Q: The target is a STAS/SEC14 domain-containing protein from Erythrobacteraceae.

Target sequence: MQTLAPTFSVVPDLKRNEVFFTASGLWDAQVLADFSRELLARAKPFYSAGIKMRVLGDLTGFVTQTREIAEGIRLVVNESARLGVVRTAIVSDSKLAEMQYKRINDGINLEVFANRAEALAWLRSA

Starting minibinder: SIDDKLAAAFTKALLNVLKIQKQLNEAQGAGSSKEKQDMLKAMLKAAKLRVRAVPDTMQYVFSKQYRKANGLPSPDDDN

Here is the predicted structure of the unmutated complex.
Amino acid sequence: MQTLAPTFSVVPDLKRNEVFFTASGLWDAQVLADFSRELLARAKPFYSAGIKMRVLGDLTGFVTQTREIAEGIRLVVNESARLGVVRTAIVSDSKLAEMQYKRINDGINLEVFANRAEALAWLRSA
Amino acid sequence: SIDDKLAAAFTKALLNVLKIQKQLNEAQGAGSSKEKQDMLKAMLKAAKLRVRAVPDTMQYVFSKQYRKANGLPSPDDDN
């Protein structure tokens, strides 16, 4: 059942130097802030040791966000390169989400995929 | 701890960006004066720089800790 209730999860894979997150529902500023705090906490084993990491974000249940939340998410992703994220793969079946998140900036390599298997294959190809 | 302080600083800076972005979006939608929109754009730019300052600080602090733990030169010595 798809709902507007905001959720997220963040799980590191210390063996593969990967961080997996999910995001669903309709977010407000506080949820984005809580998500960002969780990302920082779970990625700490990597950036505190200077280890480069790859990120997979699964946005399948993520509805269209307000402009300010979408820009805030873009800001968080853009700043992640400064902490050692070298690739970000986003899973989404939404064309609008694809348009909002498929950008190249400040050393981040981000691609959007319709399915998780394609995203993982690309994420791990380098 | 320093980790908690940096995470709180990032969260505070991010929330400020979201507030100003919402104000700018509202001003644009309302057709507010160019002067008001330009002021909000300048505030937004400054707010985003404050967000960036936290990862820069984290990168420096943790690089220093990592190098010390591994017997490597301090990042202060790279210059």

A: All structures, gains, losses and neutral effects described here are computed estimates, not measurements.

Q: The first step is Q21→E, in the binder's first helix. What happens?

A: Predicted binding is about the same, so the starting design remains the current lead. Glutamine lies against the target's E68 and E71, and the similarly shaped glutamate does too. An acid beside two others might be expected to repel them, but no clear penalty appears.

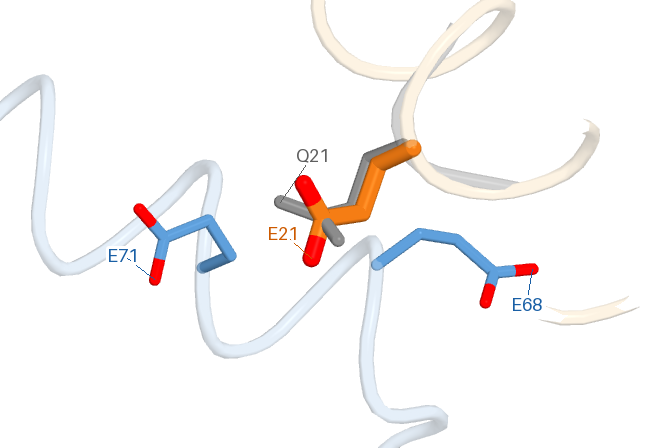
Q21→E beside target E68 and E71, with the old side chain in gray, the new one in orange and target residues in blue. Throughout, dashed lines are the polar contacts of just the one model drawn; only those that persist from model to model count as bonds in the text.

Q: What about L18→G, a turn earlier in that helix?

A: The mutation is predicted to weaken binding and is dropped. Leucine rests on target A29 and L32, whereas glycine only grazes target E68. Binder K22 and N25 also lose their packing against the target. The likely costs are the missing hydrophobic contact and glycine's tendency to loosen a helix.

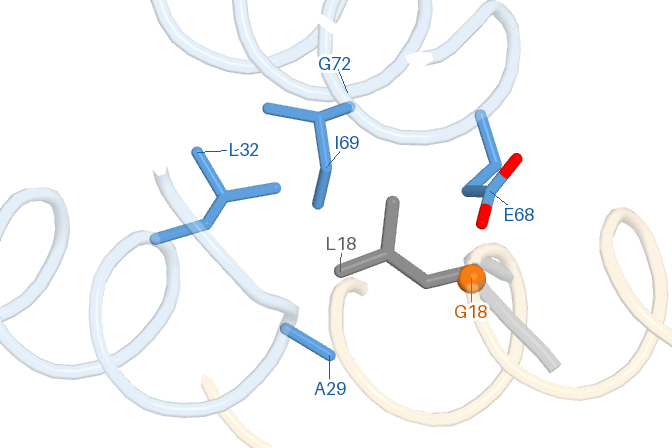
L18→G with target A29, L32, E68, I69 and G72.

Q: How does Y66→W, in the second helix, fare?

A: The calculation is essentially indifferent, and tyrosine stays. It sits against target A49, which the larger tryptophan only brushes, and binder M58 loses touch with target Y47. A bigger ring seems to find nothing more to hold here.

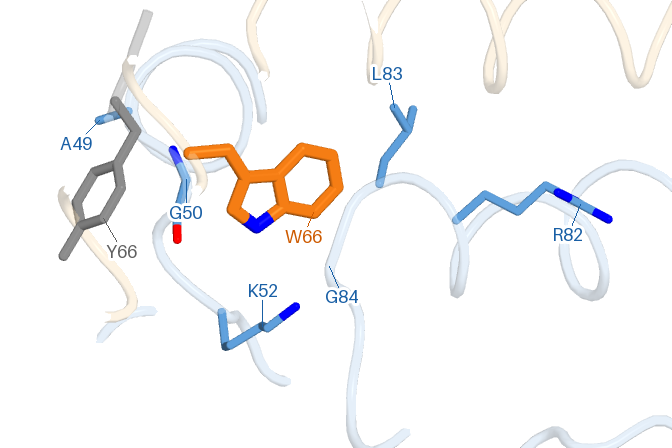
Y66→W, with the old binder laid onto the new pose, near target residues including A49, G50 and L83.

Q: And R52→Y, also in the second helix?

A: That is a large predicted loss, so arginine is retained. R52 lies along target E79 and R82, forming a salt bridge with E79 despite the nearby positive charge of R82. With tyrosine, the binder cannot be placed reliably. Losing the charge pair may matter, as may trading a flexible chain for a rigid ring.

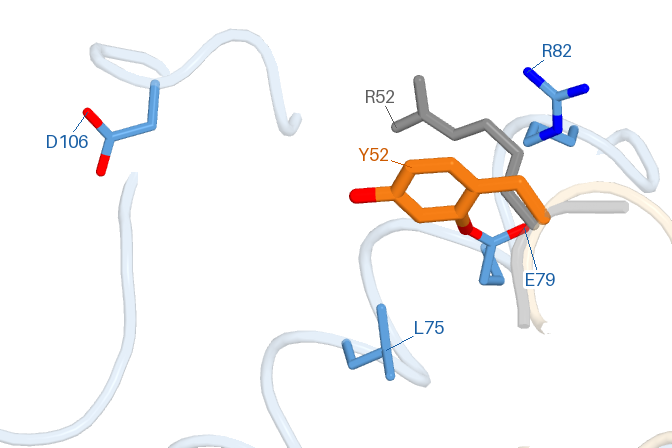
R52→Y with target L75, E79, R82 and D106.

Q: What does F10→T do in the first helix?

A: Predicted binding is much weaker, and the mutation is discarded. Phenylalanine covers target S36, L40 and V76, a mostly nonpolar patch, while the threonine variant yields no dependable bound structure. Threonine is probably too small and polar to cover that surface, and its branching near the backbone suits helices less well.

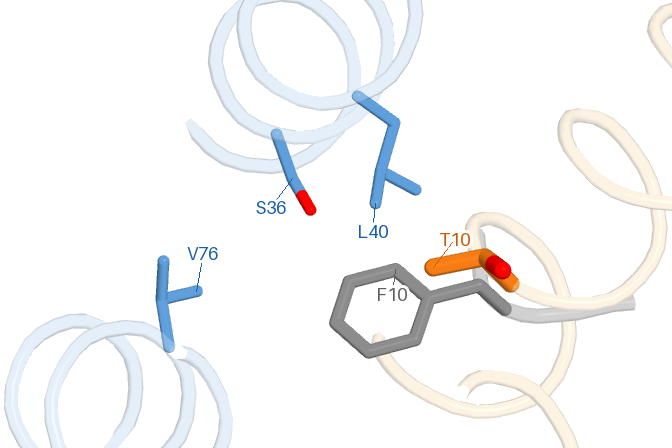
F10→T with target S36, L40 and V76.

Q: The next step is Y60→K, in the second helix. What is the result?

A: It is a predicted gain, and this design becomes the current lead. Neither tyrosine nor lysine touches the target consistently. Elsewhere, binder A7 meets target R37 and binder Y66 meets target S48, while binder M58 leaves target Y47. Any benefit is presumably indirect, since the contacts do not explain it.

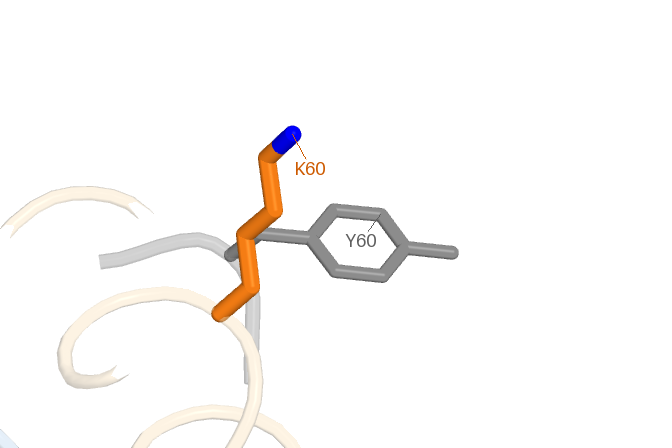
Y60→K, with no target residue close enough to be drawn.

Q: With K60 in place, what about D3→E, near the start of the first helix?

A: Predicted binding hardly changes, so aspartate stays. It forms a salt bridge with target K44; the longer glutamate still touches K44 but loses the bridge. Binder T11 gains contact with target R37, and binder F62 loses contact with K44. This particular charge pair appears dispensable.

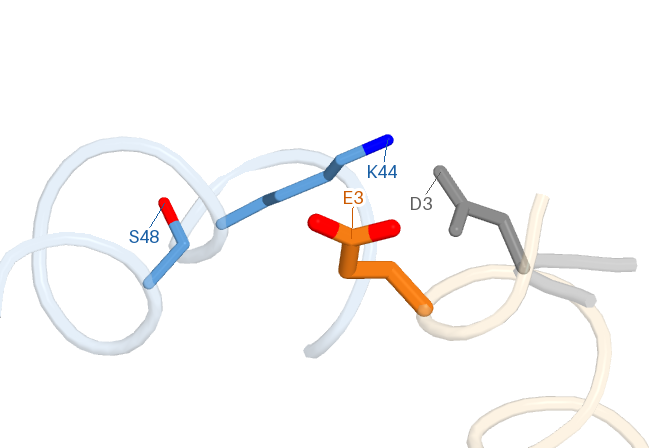
D3→E with target K44 and S48.

Q: How does D56→Q, in the second helix, compare with the current lead?

A: It is disfavored by the calculation and left behind. Aspartate makes a salt bridge with target R82, while neutral glutamine finds no lasting partner. Other contacts shift too: binder A7, Q21 and F62 lose target R37, E71 and K44 respectively, although binder N25 gains a hydrogen bond to target E68. The result cannot be pinned on the bridge alone.

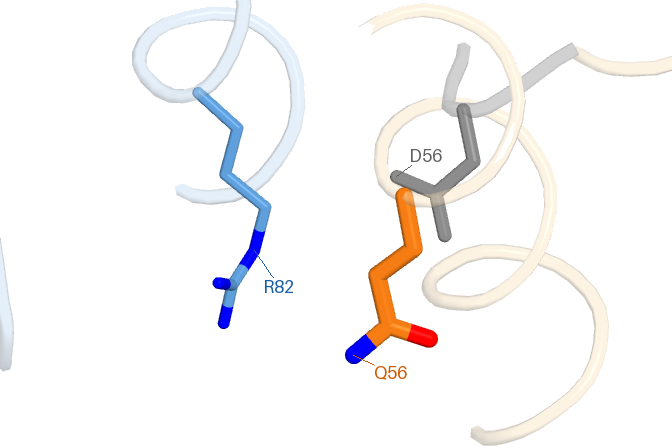
D56→Q with target R82.

Q: And F62→I, farther along that helix?

A: Predicted binding is weaker, so phenylalanine remains. Its ring spans target K44, Y47 and S48, but isoleucine reaches only the latter two. Among other shifts, binder Y66 loses target S48. Both side chains are hydrophobic, which suggests that the ring's reach or flat shape matters.

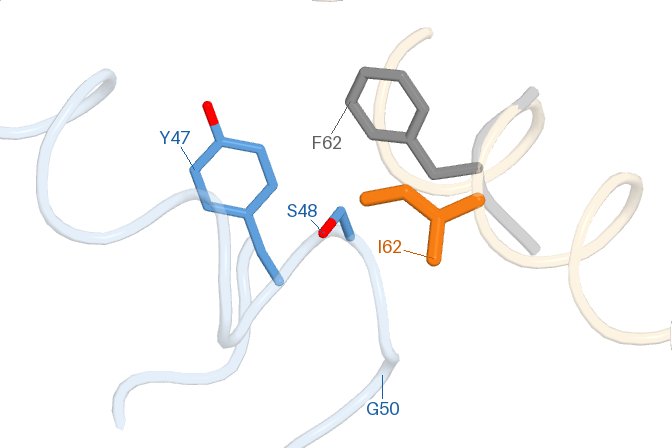
F62→I, with the old binder laid onto the new pose, beside target Y47, S48 and G50.

Q: What comes of L14→Y, midway along the first helix?

A: It brings a predicted loss and is not kept. Leucine nestles against target L32 and V76. Tyrosine retains both, adds target A33, S36 and L75, and hydrogen-bonds to the backbone of target G72. Those extra contacts do not account for a loss; perhaps the ring crowds the site, or burying its hydroxyl costs more than the bond repays.

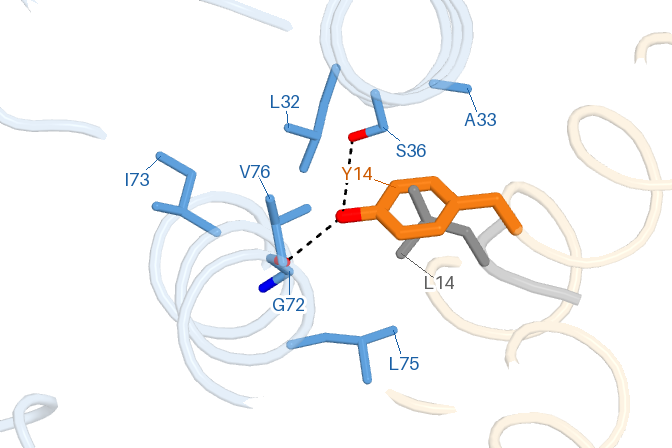
L14→Y among target residues including L32, A33, S36, G72, L75 and V76.

Q: Back at binder position 56, what does D56→Y do?

A: It is predicted to weaken binding, and the current lead stands. Tyrosine replaces the salt bridge to target R82 with a hydrogen bond and packing against the same residue. As with glutamine, binder A7 loses target R37 and binder F62 loses target K44, so a wider shift in fit may contribute.

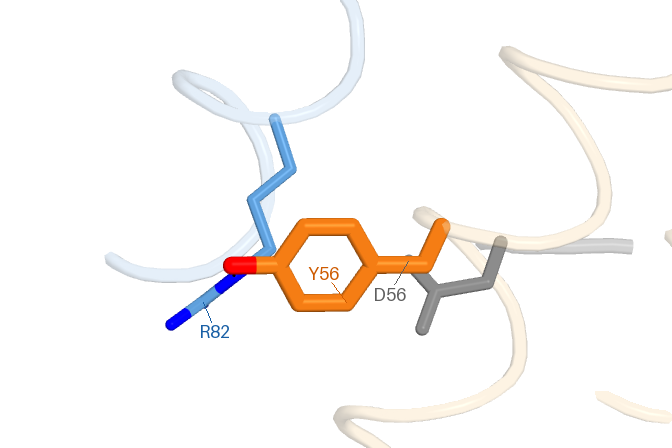
D56→Y with target R82.

Q: What about L15→P, in the first helix?

A: The calculation strongly disfavors it, so leucine stays. L15 lies over target A29 and A33, whereas the proline variant has no trustworthy placement on the target. Proline lacks the backbone NH used in helical hydrogen bonding, so it probably distorts this binding helix as well as removing the leucine contacts.

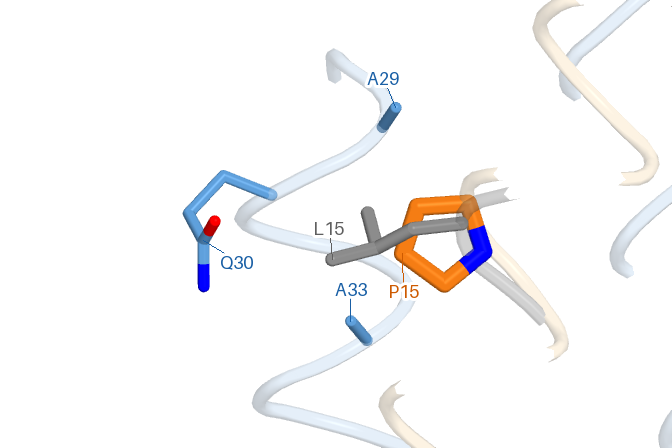
L15→P with target A29, Q30 and A33.

Q: And A7→F, two turns earlier?

A: Predicted binding is much stronger, and F7 joins K60 in the current lead. Alanine touches only target R37, while phenylalanine reaches R37, L40 and A41. The ring plausibly covers nonpolar surface that a methyl group leaves open. Binder L15 also picks up target Q30, binder Q59 meets target L83, and binder Q65 hydrogen-bonds to target K44.

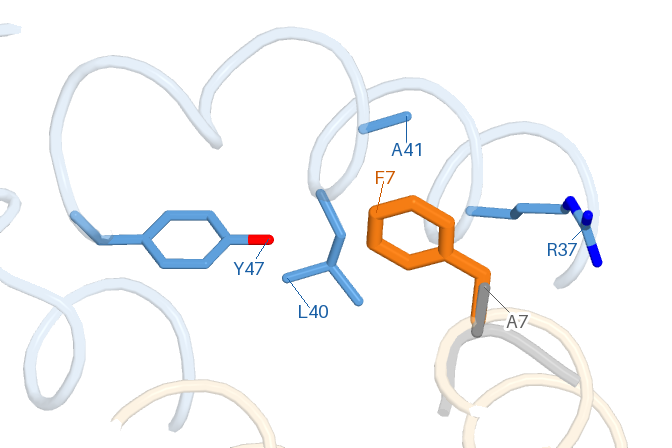
A7→F with target R37, L40, A41 and Y47.

Q: From there, how does P55→L in the second helix fare?

A: It is favored by the calculation and carried into the current lead. Proline contacts target E79 and L83; leucine keeps both and adds target L40, which binder F7 and F10 also touch. Some contacts disappear, including binder D4's salt bridge to target R37 and binder L14's packing against target V76. Fuller coverage of L40, a more regular helix, or both could explain the gain.

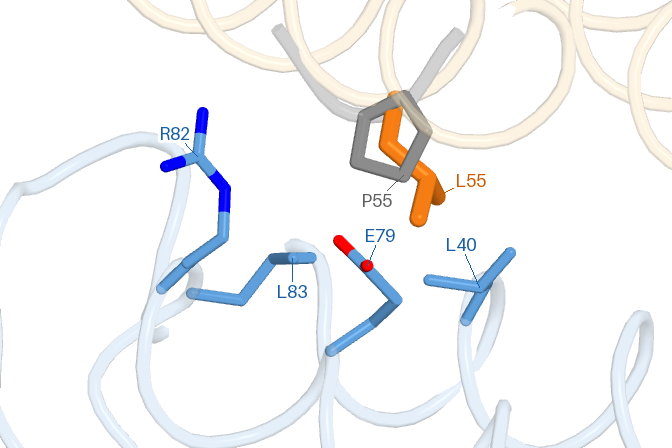
P55→L with target L40, E79, R82 and L83.

Q: What happens with Q59→M, one turn along?

A: The predicted effect is neutral, and glutamine is retained. In the current lead it only skims target Y47, R82 and L83. Methionine settles against L83, and binder V51 regains contact with target L75, but this added packing brings no evident advantage.

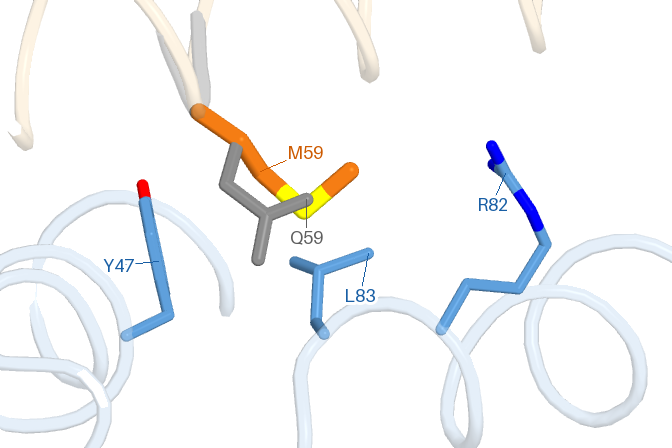
Q59→M with target Y47, R82 and L83.

Q: And the charge reversal D56→R?

A: Predicted binding is about level, so D56 stays. The salt bridge to target R82 disappears, and arginine makes no persistent target contact. The bridge therefore seems unnecessary in this design. Glutamine and tyrosine are judged against an earlier lead, without F7 and L55, which might explain their different outcomes, but the contacts do not settle it.

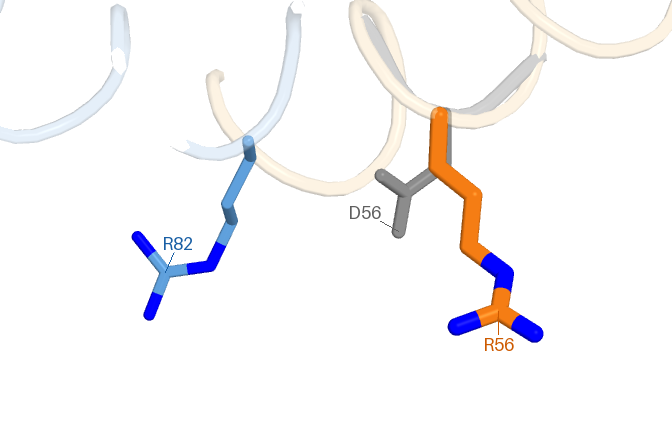
D56→R with target R82.

Q: Which design comes out best overall?

A: The one carrying Y60→K, A7→F and P55→L. Its predicted binding is much stronger than the starting design's, and its interface is modelled with confidence.

Its sequence is: SIDDKLFAAFTKALLNVLKIQKQLNEAQGAGSSKEKQDMLKAMLKAAKLRVRAVLDTMQKVFSKQYRKANGLPSPDDDN

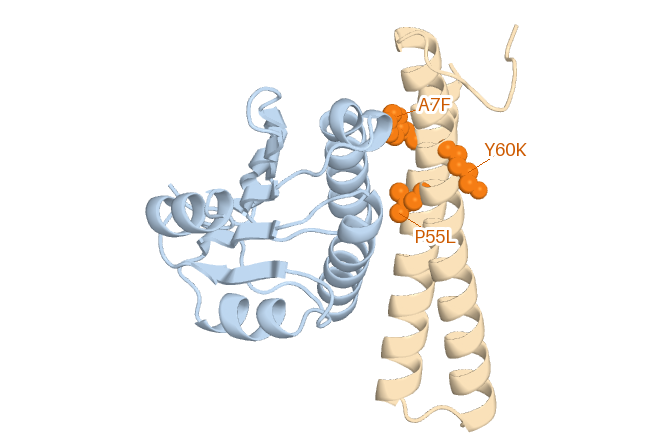
The whole final complex, with the target in pale blue, the binder in pale orange and the side chains that differ from the start as orange spheres.

Q: So what does this target want from a binder?

A: The predictions favor hydrophobic coverage around target L40, supplied by aromatic rings at binder positions 7 and 10 and leucine at 55. They also favor keeping binder leucines 14, 15 and 18 over target A29, L32 and A33, a ring at binder position 62 against target K44, Y47 and S48, and binder R52 paired with target E79. Lysine is preferred to tyrosine at binder position 60, without steady target contact.

Binder positions 3, 21, 59 and 66 each tolerate the one substitution tried, while 56 gives mixed results and nothing tried there beats aspartate. The calculation argues against shrinking the binder's hydrophobic side chains at 10, 18 and 62, putting proline at 15, or placing tyrosine at 14 or 52.